Student: A tryptophan on one of the target's helices lies against a nanobody's CDR2 loop. The target is a DnaA N-terminal domain-containing protein from Gemmatimonadota, possibly just one domain of it.

Target sequence: MTMIPTRWRTLVHDQLESAQRRAQQAERHLADDDGGRALQEAYPAVVAGATIRVWIESPPWQHVMTPEAMHRRVQENLPSLFAALAGMDVQQVLTSPWRTTDARKYVVEARGFIDATAELTAPWLAQK

Starting nanobody: QVQLVESGGGLVQAGDSLRLSCAASGRTSSIYVMAWFRQAPGKEREFVAAIDIRYFITYYADSVRGRFTISKDNAKNTVNLRMNSLKSEDTAIYYCAAYEESGYFPEELEILYPYWGQGTQVTVSS

In silico complex, binder last:
């Protein structure tokens, strides 16, 4: 079991908390019939979650990874709906108007993905 | 090649909140990290917060953690620093900084940042 430095434990905790807050905001935007803003919250949450999963697989205080490898590993950790978006111009996706009915599927997947990611990190955050 | 312009500074009382904004222009497509630093009179410039805009990972100095929030507004192409529960020791000139090459970690080292704004004054009276 690899020891995780306190600074890295704090960083992971903060990113998860931020991602969870973004998922809540995305749900609020759906309730306000604003699918575009819902996506603007959900996408960053999912990408941060995928990045955390890469850190668990290859802890950055122990492994050197090229930017290209990091990008590839993050893409591989995206859940299916968001992985499909990754093949598109992300900036255009994030700034496009989204119907609430379309955005809802993404927000639901984001919430499940963030919850699962939090469970994966729990042993690390318990001072491992 | 990249220009950074800060705004939102001002005079506030302890306990107040303030939002700083940094607008980036020029050849920004390869900017990966944007950050805030601050310099109080007679002190060395210190790291405040950074955001990796590819992965939306945020970093905070211990002195501001829990009080400040850094975020990116994709619609406006700006990075914001929301500062809550301000203290007199937060008084400083706040600078926006950015770097375009993918130097990962540690984002707190100011030597990594080739692009800097001119700064915006934040003054917190007791």
């Amino acid at each position: 079991m690899t020891m995780i430095p306190t600074r890295w434990r704090t960083l992971v905790h903060d990113q998860l908390e931020s991602a969870q807050r973004r998922a809540q905001q995305a749900e609020r935007h759906l309730a306000d019939d604003d699918g575009g803003r819902a996506l603007q919250e959900a996408y960053p949450a999912v990408v941060a979650g995928a990045t955390i999963r890469v850190w668990i697989e290859s802890p950055p205080w122990q492994h050197v990874m090229t930017p290209e490898a990091m990008h590839r590993r993050v893409q591989e950790n995206l859940p299916s709906l968001f992985a499909a978006l990754a093949g598109m111009d992300v900036q255009q996706v994030l700034t496009s108007p989204w119907r609430t009915t379309d955005a809802r599927k993404y927000v639901v997947e984001a919430r499940g993905f963030i919850d699962a990611t939090a469970e994966l990190t729990a042993p690390w955050l318990a001072q491992k | 090649q990249v220009q950074l312009v800060e705004s939102g500074g001002g005079l506030v009382q302890a306990g107040d909140s303030l939002r700083l904004s940094c607008a980036a222009s020029g050849r920004t497509s390869s900017i990966y990290v944007m950050a805030w630093f601050r310099q109080a009179p007679g002190k060395e410039r210190e790291f405040v917060a950074a955001i990796d805009i590819r992965y939306f990972i945020t970093y905070y100095a211990d002195s501001v953690r829990g009080r400040f929030t850094i975020s990116k507004d994709n619609a406006k192409n700006t990075v914001n620093l929301r500062m809550n529960s301000l203290k007199s020791e937060d008084t400083a000139i706040y600078y926006c900084a950015a770097y375009e090459e993918s130097g990962y970690f540690p984002e707190e080292l100011e030597i990594l940042y080739p692009y800097w704004g001119q700064g915006t004054q934040v003054t917190v009276s007791s």

How should I read changes to this binder?

Tutor: The structures are models, so every effect on binding is a prediction rather than a measurement. Numbering runs sequentially along each chain. Keep the target's tryptophan, Trp55, distinct from the binder's Tyr55.

Student: The first round is F56I/I57S, in CDR2. Binder Phe56 rests on target Tyr43, Pro44 and Val47, and Ile57 on target Gln15, Ala48, Thr51 and Trp55. What happens?

Tutor: Predicted binding is far weaker than for the starting design, and no reliable pose emerges. Both side chains shrink, probably leaving nonpolar surface uncovered, but either mutation could be responsible.

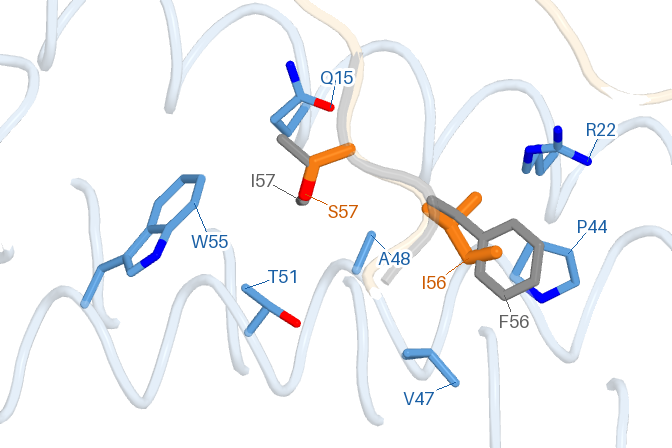
F56I/I57S on the earlier pose, near target Pro44, Val47 and Trp55, with old side chains gray, new ones orange and target residues blue. Only one of the repeated predictions is pictured each time, with dashes for its possible hydrogen bonds; some don't hold up in repeat predictions, and the text doesn't count them.

Student: What about I57N alone, in the spot between target Gln15, Ala48, Thr51 and Trp55?

Tutor: Predicted affinity decreases sharply, again without a dependable pose. Asparagine is close to isoleucine in size, but its polar amide is probably costly to bury against a methyl group and an indole ring.

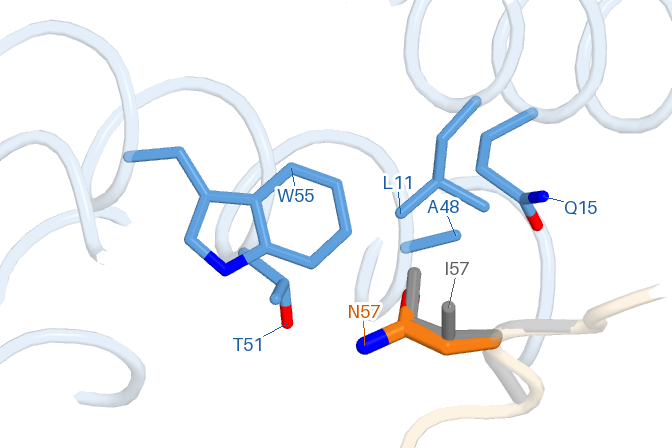
I57N laid onto the earlier pose, with target Gln15, Ala48, Thr51 and Trp55.

Student: V33I changes a CDR1 valine that has no steady target contact. How does it fare?

Tutor: It is expected to enhance affinity, and becomes the running best. Ile33 makes no lasting contact either, and binder Phe105 loses its packing on target Arg7, so the contacts don't explain the gain.

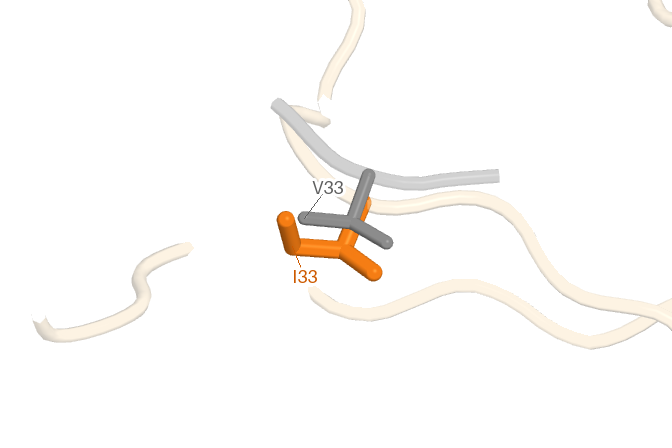
V33I, with no target residue near enough to draw.

Student: Y59G removes a CDR2 ring that lies on target Leu11. What follows?

Tutor: Predicted binding is about the same, so the running best keeps Tyr59. Glycine only grazes Leu11, but CDR3 may compensate: its Phe105 reaches Leu11, Glu108 meets target Arg7, and Tyr104 hydrogen-bonds to the backbone of target Met65.

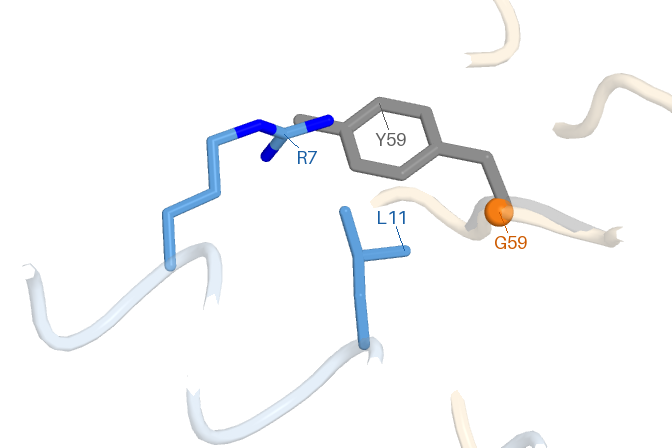
Y59G beside target Arg7 and Leu11.

Student: And I57T, replacing the isoleucine against target Gln15, Ala48, Thr51 and Trp55?

Tutor: The variant is much less likely to bind, by the model, which cannot place it confidently. Threonine keeps the branched shape but is shorter and carries a hydroxyl, suggesting that this pocket needs nonpolar bulk as well as branching.

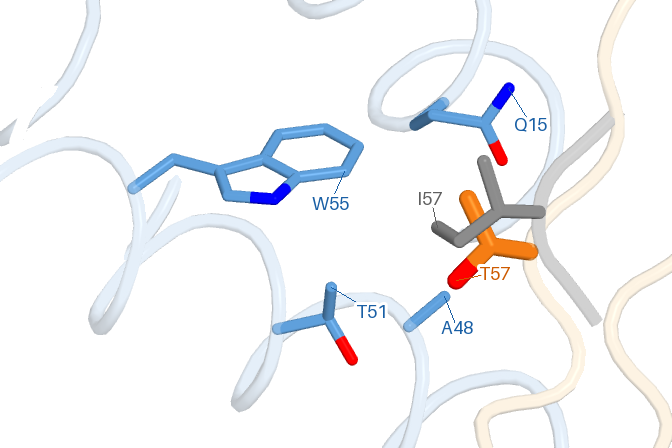
I57T with target Gln15, Ala48, Thr51 and Trp55.

Student: Binder Tyr55, also in CDR2, sits on target Val47, Met70 and Val74. What does Y55N do?

Tutor: It is expected to reduce affinity greatly, and yields no trustworthy pose. A short amide presumably cannot cover this greasy patch as tyrosine does.

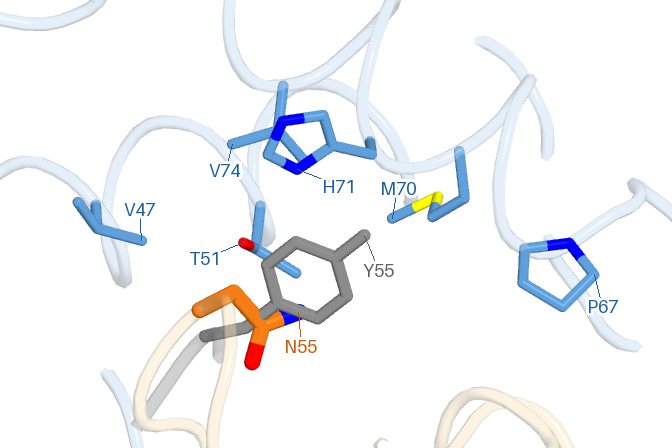
Y55N with target Val47, Met70, His71 and Val74.

Student: L112K puts a charge in CDR3, where the leucine has no steady hold on the target. What is the result?

Tutor: Predicted affinity increases, and Lys112 joins Ile33 in the running best. The lysine stays clear of the target too, while binder Pro106 now packs against target Trp8. The loop may settle differently, though that is only an inference.

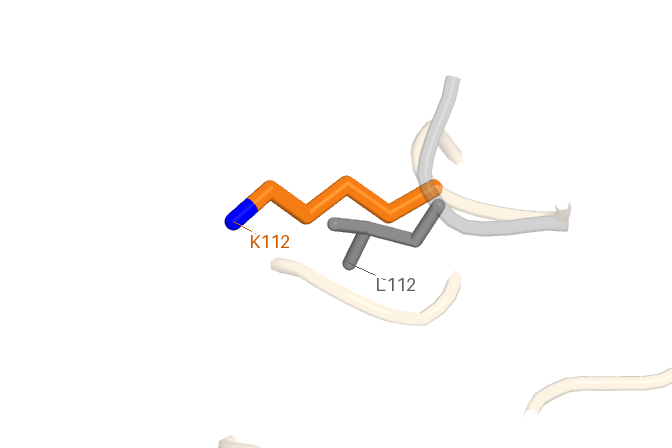
L112K, with no target residue within drawing range.

Student: How about F56W, enlarging the ring that lies on target Tyr43, Pro44 and Val47?

Tutor: Predicted affinity hardly moves, so Phe56 stays. The tryptophan keeps Pro44 and Val47 and trades Tyr43 for target Leu94. Binder Glu107 gains contact with target Arg7, while Tyr55 loses target Thr51. There seems to be room for a larger aromatic, with no net benefit.

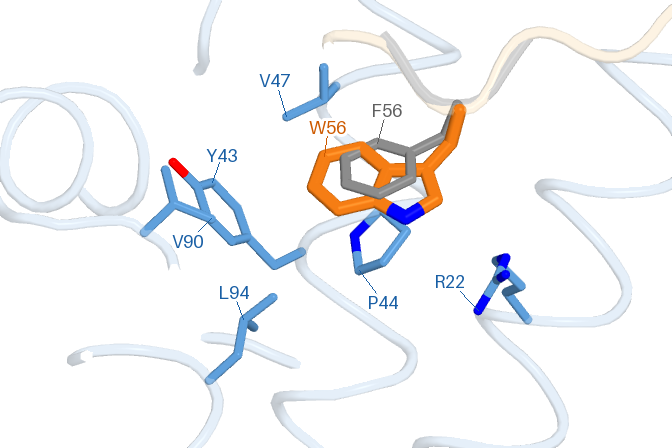
F56W among target Tyr43, Pro44, Val47 and Leu94.

Student: And F56M, facing the same Tyr43, Pro44 and Val47?

Tutor: That is predicted to bind far worse, with no convincing pose. Methionine is hydrophobic but flexible and narrow. Since phenylalanine and tryptophan both serve, a flat, rigid face is probably what suits this surface.

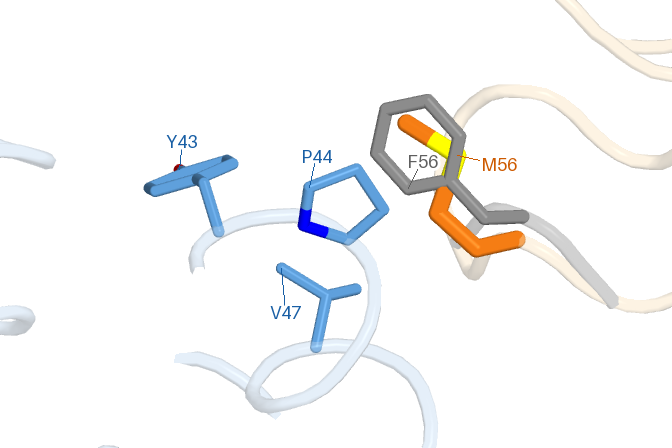
F56M with target Tyr43, Pro44 and Val47.

Student: Y55A/I57F moves the ring along the loop. Binder Tyr55 covers target Val47, Thr51, Met70 and Val74, and Ile57 meets target Gln15, Ala48, Thr51 and Trp55. How does that come out?

Tutor: Predicted binding is much weaker. Phe57 keeps the isoleucine's partners, but Ala55 only brushes Val47, Ala48 and Thr51. Hydrogen bonds from binder Thr58 to target Gln15 and from binder Asn74 to target Gln91 disappear, and new contacts, such as binder Arg54 on target His71, don't make up the difference. Losing tyrosine is a plausible cause, but the phenylalanine cannot be judged separately.

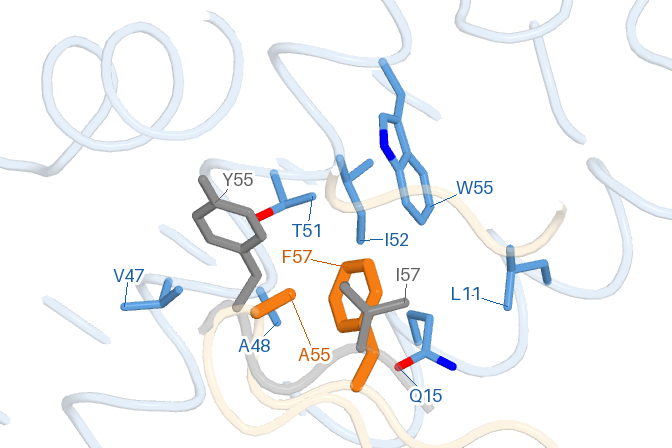
Y55A/I57F with target Gln15, Val47, Ala48, Thr51 and Trp55.

Student: What of Y55G by itself, taking the ring off target Val47, Thr51, Met70 and Val74?

Tutor: Predicted affinity decreases steeply, and the pose is uncertain. Glycine probably leaves the patch bare and may loosen the loop as well.

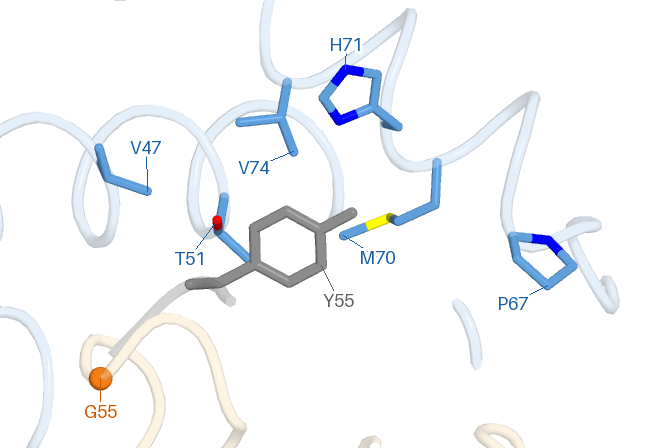
Y55G laid onto the earlier pose, with target Val47, Thr51, Met70 and Val74.

Student: S102E/E108D is in CDR3. Ser102 only skims target Pro67, and Glu108 has no steady partner. What is the verdict?

Tutor: The pair is predicted to bind better, and both enter the running best. Glu102 packs on Pro67, and Asp108 forms a salt bridge with target Arg7. Binder Tyr104 gains target Trp8 and Trp55, and Phe105 regains Arg7, though Pro106 leaves Trp8. The charge pair and closer aromatic packing may both help, but neither mutation can claim the gain alone.

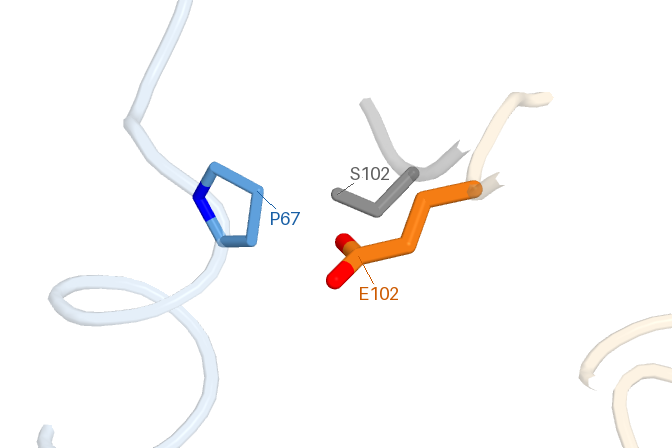
S102E next to target Pro67.

Student: Binder Phe105 now lies on target Arg7, Trp8 and Leu11. What does F105R bring?

Tutor: By the model, this variant is far less likely to bind. Arg105 finds no steady contact, and binder Tyr104 slides off target Trp8, Trp55 and Pro60 onto Met70, while Pro106 and Glu107 move onto Trp8. A positive charge probably fits poorly beside Arg7 and a leucine, displacing the loop.

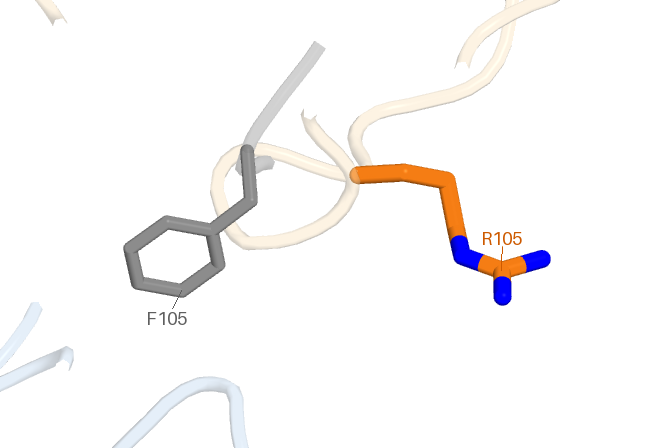
F105R, with the old binder laid onto the new pose and no target residue close enough to draw.

Student: Y55F removes just the hydroxyl from the ring on target Val47, Thr51, Met70 and Val74. What does the model say?

Tutor: It is expected to reduce affinity by a wide margin. Phe55 keeps Val47, Met70 and Val74 but exchanges Thr51 for target His71, and binder Phe105 loses target Arg7, Trp8 and Leu11. So a ring alone is not enough. The hydroxyl may help set the binder's orientation, but it shows no hydrogen bond to the target, and the cause remains unclear.

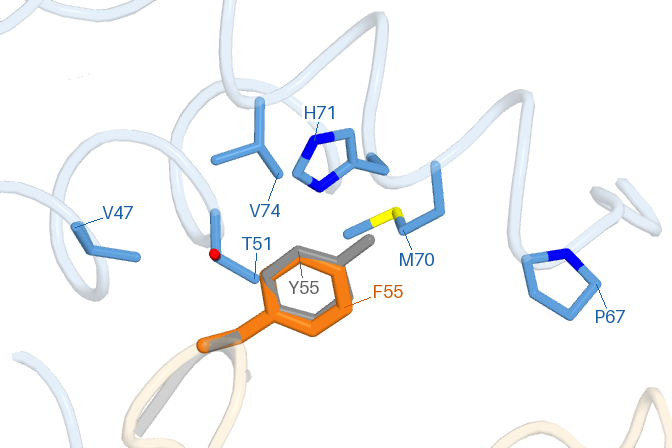
Y55F with target Val47, Thr51, Met70, His71 and Val74.

Student: Consider Y55L/E107D. Binder Tyr55 again rests on target Val47, Thr51, Met70 and Val74, and Glu107, in CDR3, has a salt bridge to target Arg7. How does it do?

Tutor: Predicted binding is far weaker. Asp107 keeps the bridge and packs on Arg7, but Leu55 reaches only Val74. Binder Tyr104 also loses target Trp8 and Trp55, and Phe105 loses Arg7. The other replacements of Tyr55 make leucine the likelier cause, though this round cannot separate the two.

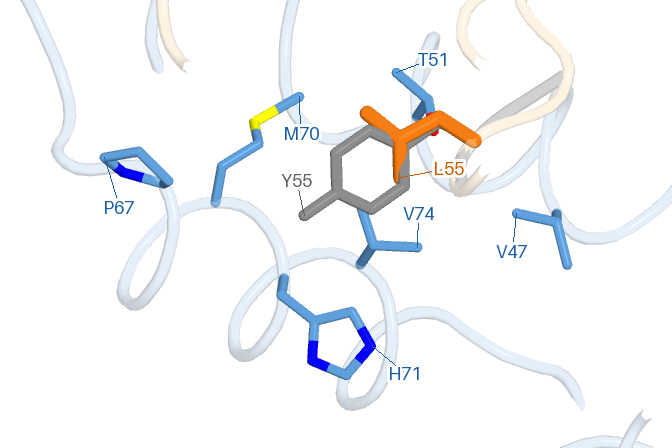
Y55L with target Val47, Thr51, Met70 and Val74.

Student: Which design comes out best overall?

Tutor: The one carrying V33I/S102E/E108D/L112K. It is predicted to bind far better than the start, with a confidently modeled interface.

Final sequence: QVQLVESGGGLVQAGDSLRLSCAASGRTSSIYIMAWFRQAPGKEREFVAAIDIRYFITYYADSVRGRFTISKDNAKNTVNLRMNSLKSEDTAIYYCAAYEEEGYFPEDLEIKYPYWGQGTQVTVSS

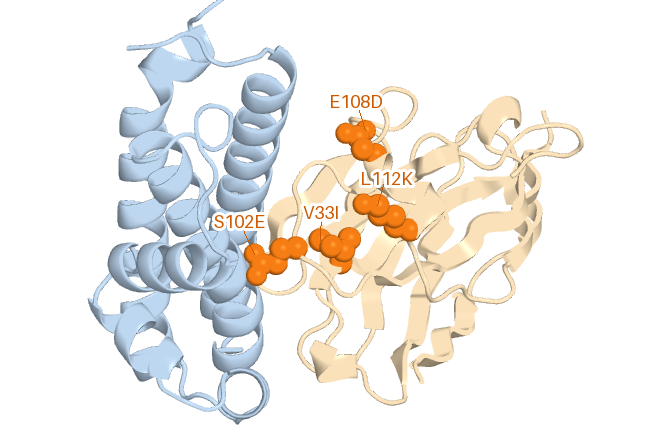
The whole final complex, target pale blue and binder pale orange, with side chains changed from the start as orange spheres.

Student: So what does this target want from a binder?

Tutor: The predictions favor a CDR2 that covers the nonpolar faces of its helices. That means tyrosine specifically at binder position 55, over target Val47, Thr51, Met70 and Val74; an aromatic at 56, on Pro44 and Val47; and isoleucine at 57, against Ala48 and Trp55. Around that core, binder Thr58 hydrogen-bonds to target Gln15, and framework Arg65 pairs with target Asp14, though no round varies either. The ring of binder Tyr59 appears dispensable.

In CDR3 they favor aromatics at 104 and 105 around target Trp8, with acidic side chains at 107 and 108 facing target Arg7 and Glu102 on target Pro67. Binder Ile33 and Lys112 seem to help indirectly. They argue against replacing binder Tyr55, even with phenylalanine, and against methionine at 56, small polar residues at 57 and arginine at 105.